The starting design was an antibody Fv against a DUF2866 domain-containing protein.

Target sequence, possibly a single domain: MPSIKLTVNYLYRQVGETRKASQATARVFVGDEIIATEVITGMTESPVEKYLHHSGREAQPVRVEWDCEGTTAMTVSEVDICLCCHHD

Starting design: VH: EVQLVESGGGLVQPGGSLRLSCAASGFSISEFEMHWVRQAPGKGLEWVAYIDPDSGTTYYADSVKGRFTISADTSKNTAYLQMNSLRAEDTAVYYCARAFLKSSSGNRLFGYWGQGTLVTVSS VL: DIQMTQSPSSLSASVGDRVTITCRASQSISYYLAWYQQKPGKAPKLLIYSIDKLQSGVPSRFSGSRSGTDFTLTISSLQPEDFATYYCQQGYDPPLTFGQGTKVEIK

Numbering runs sequentially along each chain, and binder residues are marked VH or VL. CDR-H3 lay along the target strand containing E65 to C68 and the loop after it. VH K102 and VH S104 made backbone hydrogen bonds with target C68 and W66, respectively. VH S103 and VH N107 hydrogen-bonded to target D67, while VH L101 rested against target D67, C68 and E69. In CDR-L1, VL Y31 lay against target R27 and I34, and VL Y32 hydrogen-bonded to target E65.

All structures and changes in binding described here were predicted by computation, and none was checked by measurement.

## Candidate 1: VH L101D, VL L33V

VH L101D with VL L33V was predicted to be strongly deleterious, leaving no reliable binding pose. VL L33 had made no steady target contact. The likelier cause was the aspartate, which put a negative charge beside target D67 and E69, although the edits were not separated.

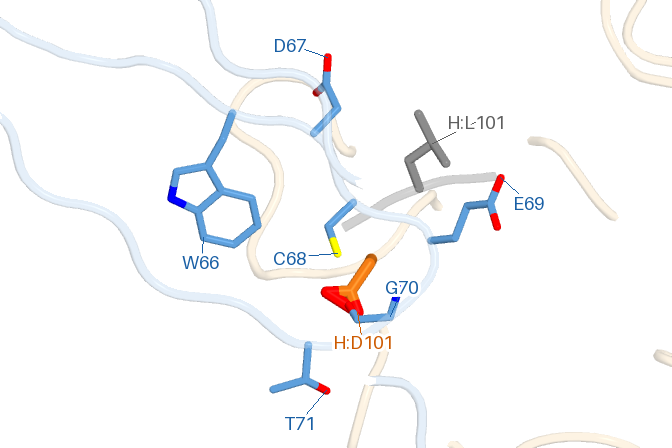
VH L101D overlaid on the earlier pose near target W66 to T71, with the old side chain gray, the new one orange and target residues blue. The close-ups each come from a single predicted structure, whose polar contacts are dashed; the text goes by what most predictions agree on, which may be fewer bonds.

## Candidate 2: VL S30N, VL K53R

Pairing VL S30N with VL K53R was predicted to be neutral. VL S30 had grazed target E65, whereas the asparagine lay against target F29. The arginine brought a like charge near target R27. VL Y31 gained a hydrogen bond to target E65, and VH K102 lost contact with target G70. Gains and costs may have cancelled, and neither edit was kept.

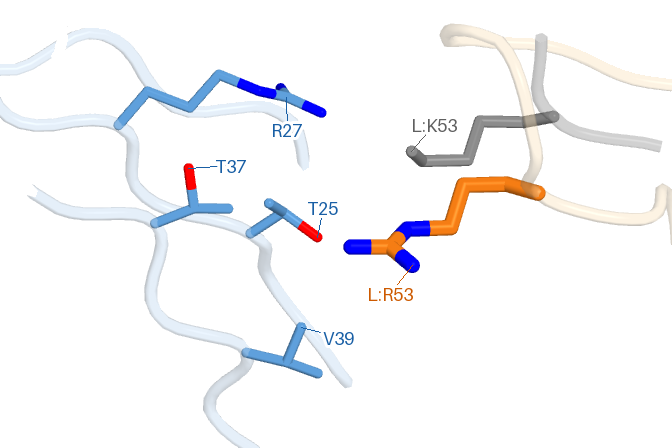
VL K53R with target T25, R27, T37 and V39.

## Candidate 3: VH F32H, VL Y31D

With VH F32H and VL Y31D, the modelled interface deteriorated sharply, and the Fv could not be placed with confidence. VH F32 had only brushed target E69. Losing the VL Y31 ring from target R27 and I34 may have mattered more, but either edit could have been responsible.

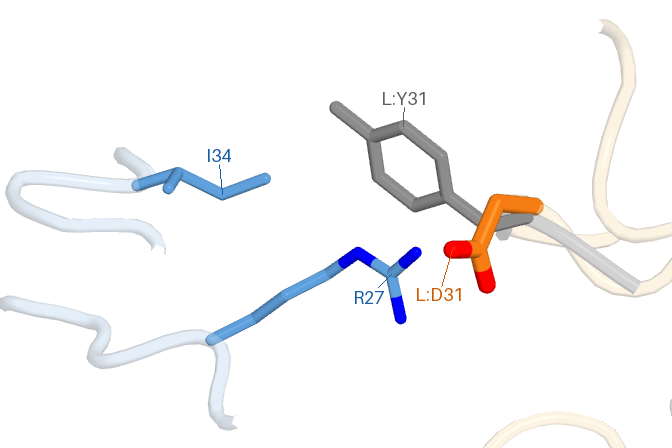
VL Y31D overlaid on the earlier pose beside target R27 and I34.

## Candidate 4: VH K102G, VL Y32F

VH K102G plus VL Y32F was predicted to be highly deleterious, and no dependable pose emerged. Besides its backbone bond, the lysine had contacted target G70 and T71. Glycine may have loosened CDR-H3, while phenylalanine lacked the hydroxyl for bonding to target E65. Their separate effects were unresolved.

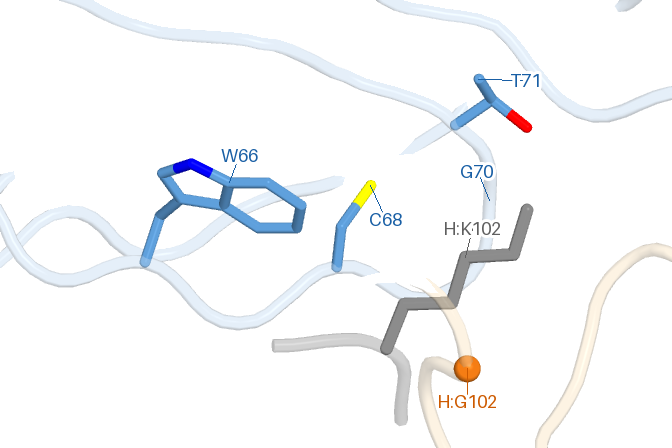
VH K102G overlaid on the earlier pose with target W66, C68, G70 and T71.

## Candidate 5: VH L101T, VL Y32N

The modelled interface deteriorated greatly under VH L101T and VL Y32N, with no convincing arrangement remaining. Both side chains became shorter. Threonine probably covered less of target D67 to E69, and asparagine may have fallen short of target E65.

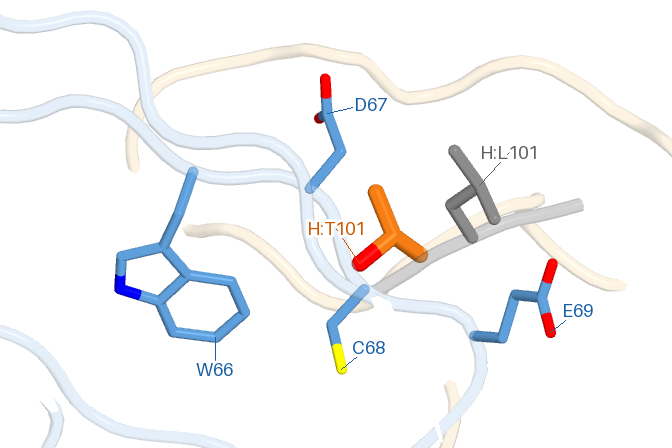
VH L101T superposed on the earlier pose near target W66 to E69.

## Candidate 6: VH S104I

On its own, VH S104I was predicted to be strongly deleterious. Serine had nestled against target W66 and hydrogen-bonded to its backbone. The candidate had no reliable pose, suggesting that a bulky, branched side chain did not fit so close to the strand.

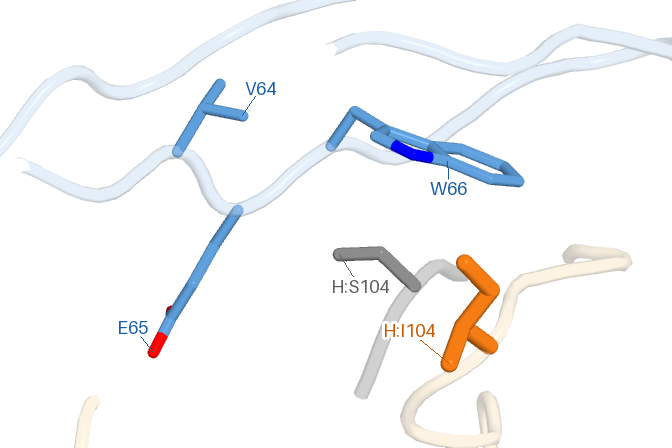
VH S104I overlaid on the earlier pose beside target V64, E65 and W66.

## Candidate 7: VL S30D

VL S30D made the modelled interface deteriorate severely, leaving the placement uncertain. The serine's marginal contact with target E65 hardly explained so large a loss, but repulsion between aspartate and that glutamate was plausible.

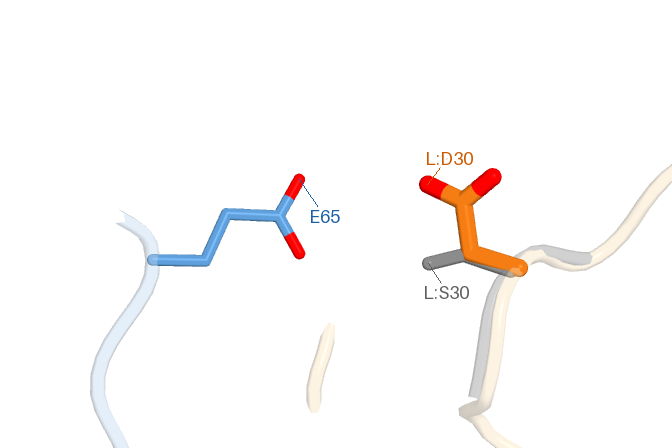
VL S30D superposed on the earlier pose near target E65.

## Candidate 8: VH S103L

The prediction for VH S103L was strongly deleterious, with no trustworthy pose. Serine had hydrogen-bonded to target D67 and the backbone of target W66. A leucine side chain offered no such bonding and probably crowded the strand.

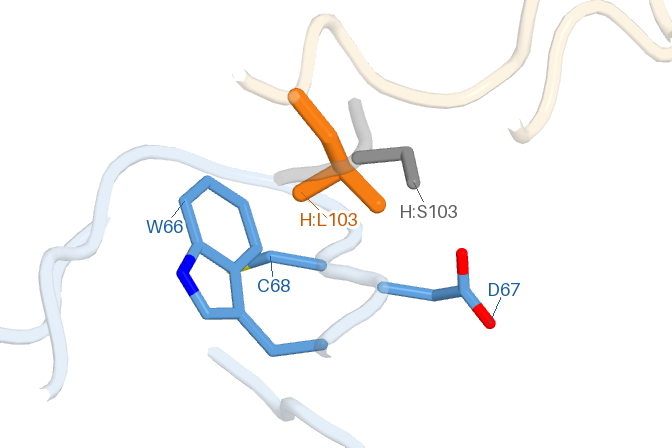
VH S103L overlaid on the earlier pose with target W66, D67 and C68.

## Candidate 9: VH L101N

VH L101N was predicted to be highly deleterious, and its contacts could not be established. Asparagine is close to leucine in size but polar, so the packing against target D67 to E69 appeared to need a nonpolar surface. The starting design remained the current lead.

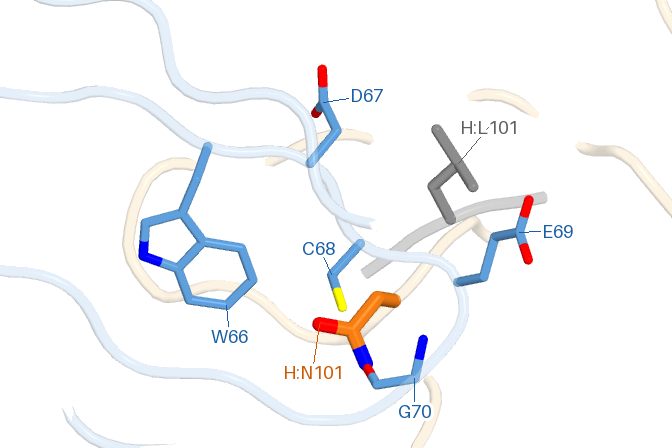
VH L101N superposed on the earlier pose near target W66 to G70.

## Candidate 10: VL Y32R

VL Y32R was predicted to be beneficial. The tyrosine's hydrogen bond to target E65 gave way to a salt bridge, and neighboring VL Y31 gained contact with target F29 and its own hydrogen bond to target E65. A long, positive side chain seemed well suited to this acidic stretch. This candidate became the current lead.

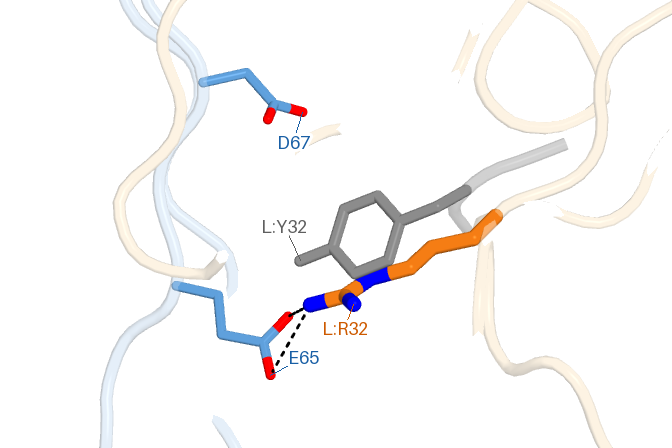
VL Y32R with target E65 and D67.

## Candidate 11: VH S28T, VH L101F

When VH S28T and VH L101F were added, the modelled interface improved. The serine had lacked any steady contact, but threonine lay against target Q14 and hydrogen-bonded to its backbone. Phenylalanine kept the leucine's contacts with target D67 to E69, perhaps covering them more fully.

VH E31 also gained packing against target R13 and Q14 and a hydrogen bond to the latter's backbone. Hydrogen bonds from VH K102 to target T71 and from VH S103 to the target W66 backbone were lost. Neither edit could be credited alone, and both joined VL Y32R in the current lead.

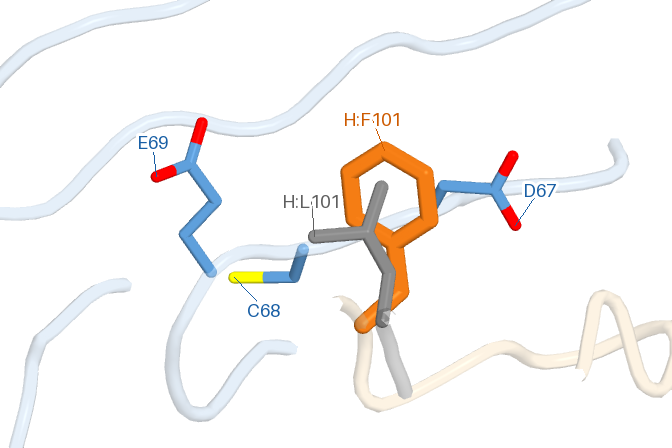
VH L101F with target D67, C68 and E69.

## Candidate 12: VL D93S

VL D93S left the modelled interface essentially unchanged. Neither residue at this CDR-L3 position made steady contact with the target, which probably explained the neutral result. The edit was not carried forward.

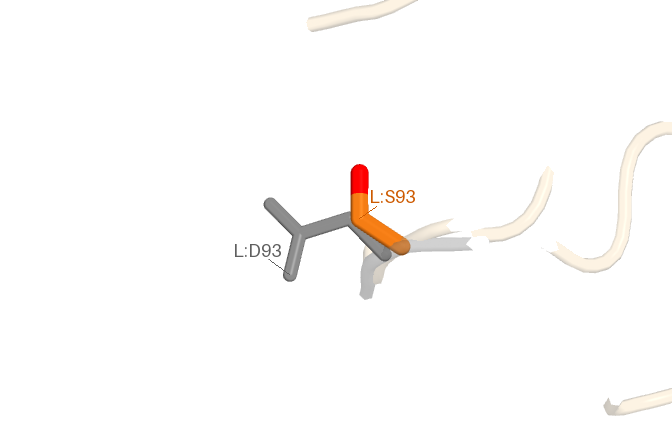
VL D93S, with no target residue near enough to be drawn.

## Candidate 13: VH S104T

For VH S104T, the predicted effect was strongly deleterious, and no credible pose was found. Threonine retained a hydroxyl and added only a methyl group. Together with the isoleucine result, this suggested that branching disturbed the close backbone pairing with target W66.

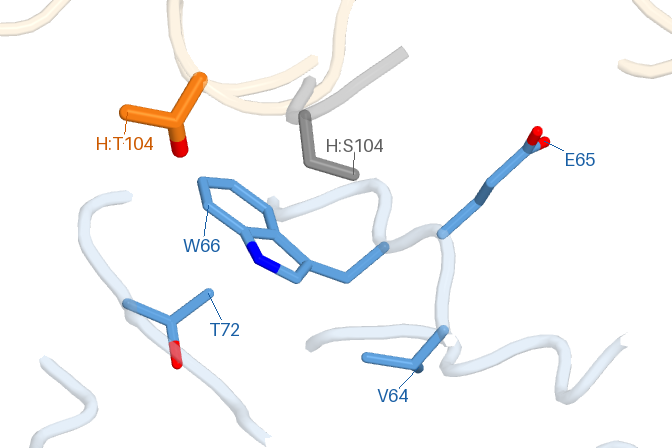
VH S104T overlaid on the earlier pose with target V64, E65, W66 and T72.

## Candidate 14: VH F101K

After VH F101K, the modelled interface deteriorated sharply and the Fv had no settled position. The ring had rested on target D67 to E69, and lysine could not replace it despite complementing their charge. As with aspartate, threonine and asparagine, lost hydrophobic packing was a likely explanation.

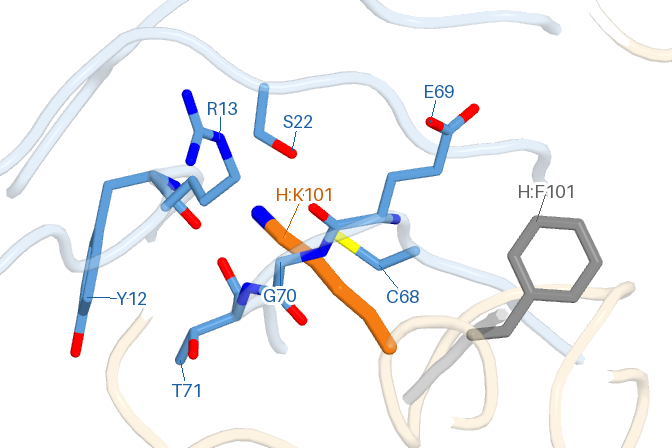
VH F101K superposed on the earlier pose with target Y12, R13, S22 and C68 to T71.

## Candidate 15: VH E31R

VH E31R, in CDR-H1, was predicted to be severely deleterious and gave no reliable complex. Glutamate had fitted against target R13, Q14 and G70, hydrogen-bonding to target Q14 and T71. Arginine probably could not reproduce those bonds and may have been repelled by target R13.

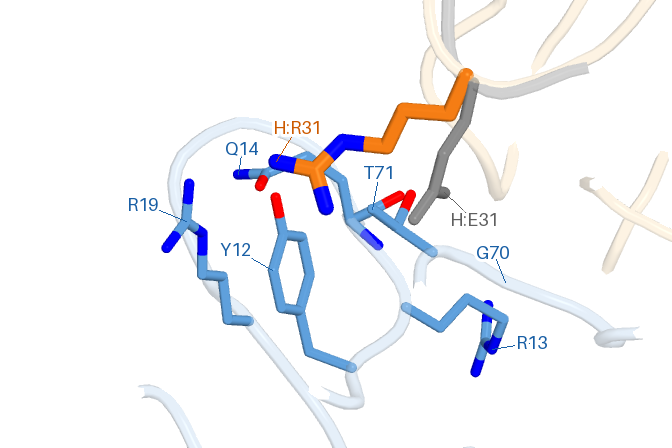
VH E31R overlaid on the earlier pose with target Y12 to Q14, R19, G70 and T71.

## Candidate 16: VL Y31A, VL S50E

Combining VL Y31A and VL S50E caused a large deterioration of the modelled interface, with no dependable placement. Alanine removed the side chain that had contacted target R27 and E65. In CDR-L2, VL S50 had only skimmed target R27 and D67, and glutamate may have repelled the latter. Neither effect was isolated.

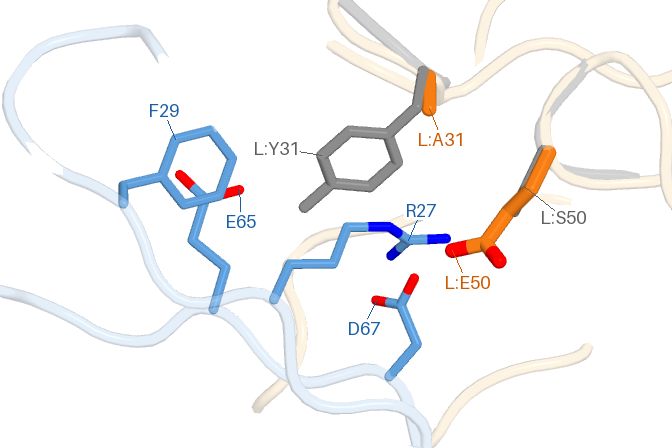
VL Y31A and VL S50E overlaid on the earlier pose with target R27, F29, E65 and D67.

## Candidate 17: VH E31N

VH E31N was predicted to be strongly deleterious, although a pose was retained. Asparagine kept the contacts with target R13, Q14 and G70, added packing against target E69 and a backbone bond with target G70, but lost the hydrogen bonds to target T71.

Elsewhere, VL Y31 switched its hydrogen bond from target E65 to R27, VL S28 bonded to target D32, and VH S103 regained its bond to target W66. These contacts did not readily explain so large a decline, though the glutamate's charge and its bonds to target T71 may have outweighed the additions.

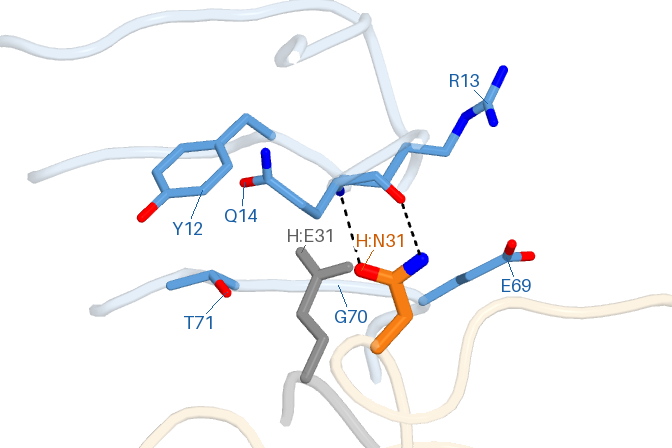
VH E31N with target Y12 to Q14 and E69 to T71.

## Candidate 18: VL Y31R

The modelled interface deteriorated greatly with VL Y31R, and no clear pose remained. Tyrosine had lain against target R27 and E65, hydrogen-bonding to the glutamate. Unlike at VL position 32, arginine here replaced a residue touching a target arginine, so repulsion and the missing ring were both plausible causes.

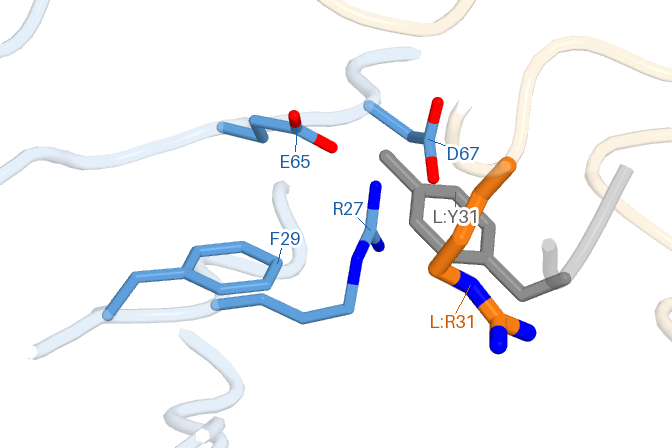
VL Y31R superposed on the earlier pose with target R27, F29, E65 and D67.

## The final design and what the predictions favored

The best design was candidate 11, carrying VH S28T, VH L101F and VL Y32R. It was predicted to be far better than the start, with moderate confidence in the modelled interface.

Final design: VH: EVQLVESGGGLVQPGGSLRLSCAASGFTISEFEMHWVRQAPGKGLEWVAYIDPDSGTTYYADSVKGRFTISADTSKNTAYLQMNSLRAEDTAVYYCARAFFKSSSGNRLFGYWGQGTLVTVSS VL: DIQMTQSPSSLSASVGDRVTITCRASQSISYRLAWYQQKPGKAPKLLIYSIDKLQSGVPSRFSGSRSGTDFTLTISSLQPEDFATYYCQQGYDPPLTFGQGTKVEIK

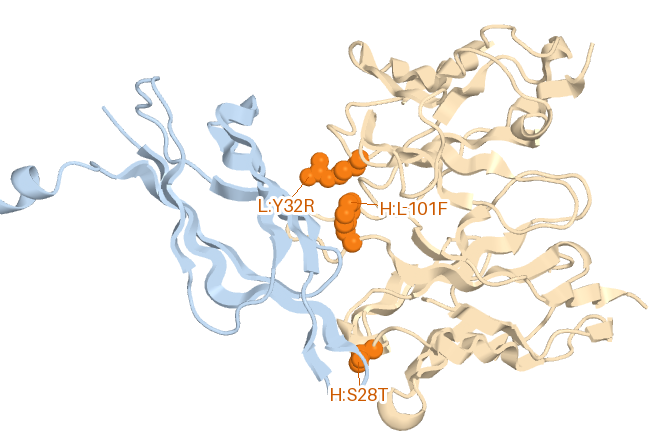
The whole final complex, with the target pale blue, the binder pale orange and side chains that differ from the start as orange spheres.

The predictions favored a CDR-H3 paired closely with the target strand, through backbone bonds from VH K102 and VH S104 to target C68 and W66. Serine was preferred at VH 103 and VH 104, and VH S103 and the untested VH N107 supplied hydrogen bonds to target D67. VH 101 called for a large hydrophobic residue, leucine or phenylalanine, despite its acidic neighbors.

On one flank, the models favored arginine at VL 32 against target E65 and tyrosine at VL 31 against target R27 and E65. On the other, they favored glutamate at VH 31, spanning target R13, Q14 and T71. Threonine at VH 28 also reached target Q14, although its own contribution was unknown.

The predictions argued against polar or charged residues at VH 101, added bulk at VH 103 or VH 104, aspartate at VL 30, and replacing VH E31 or VL Y31. Added positive charge was favored only where it formed a specific salt bridge without displacing key packing or approaching a target arginine.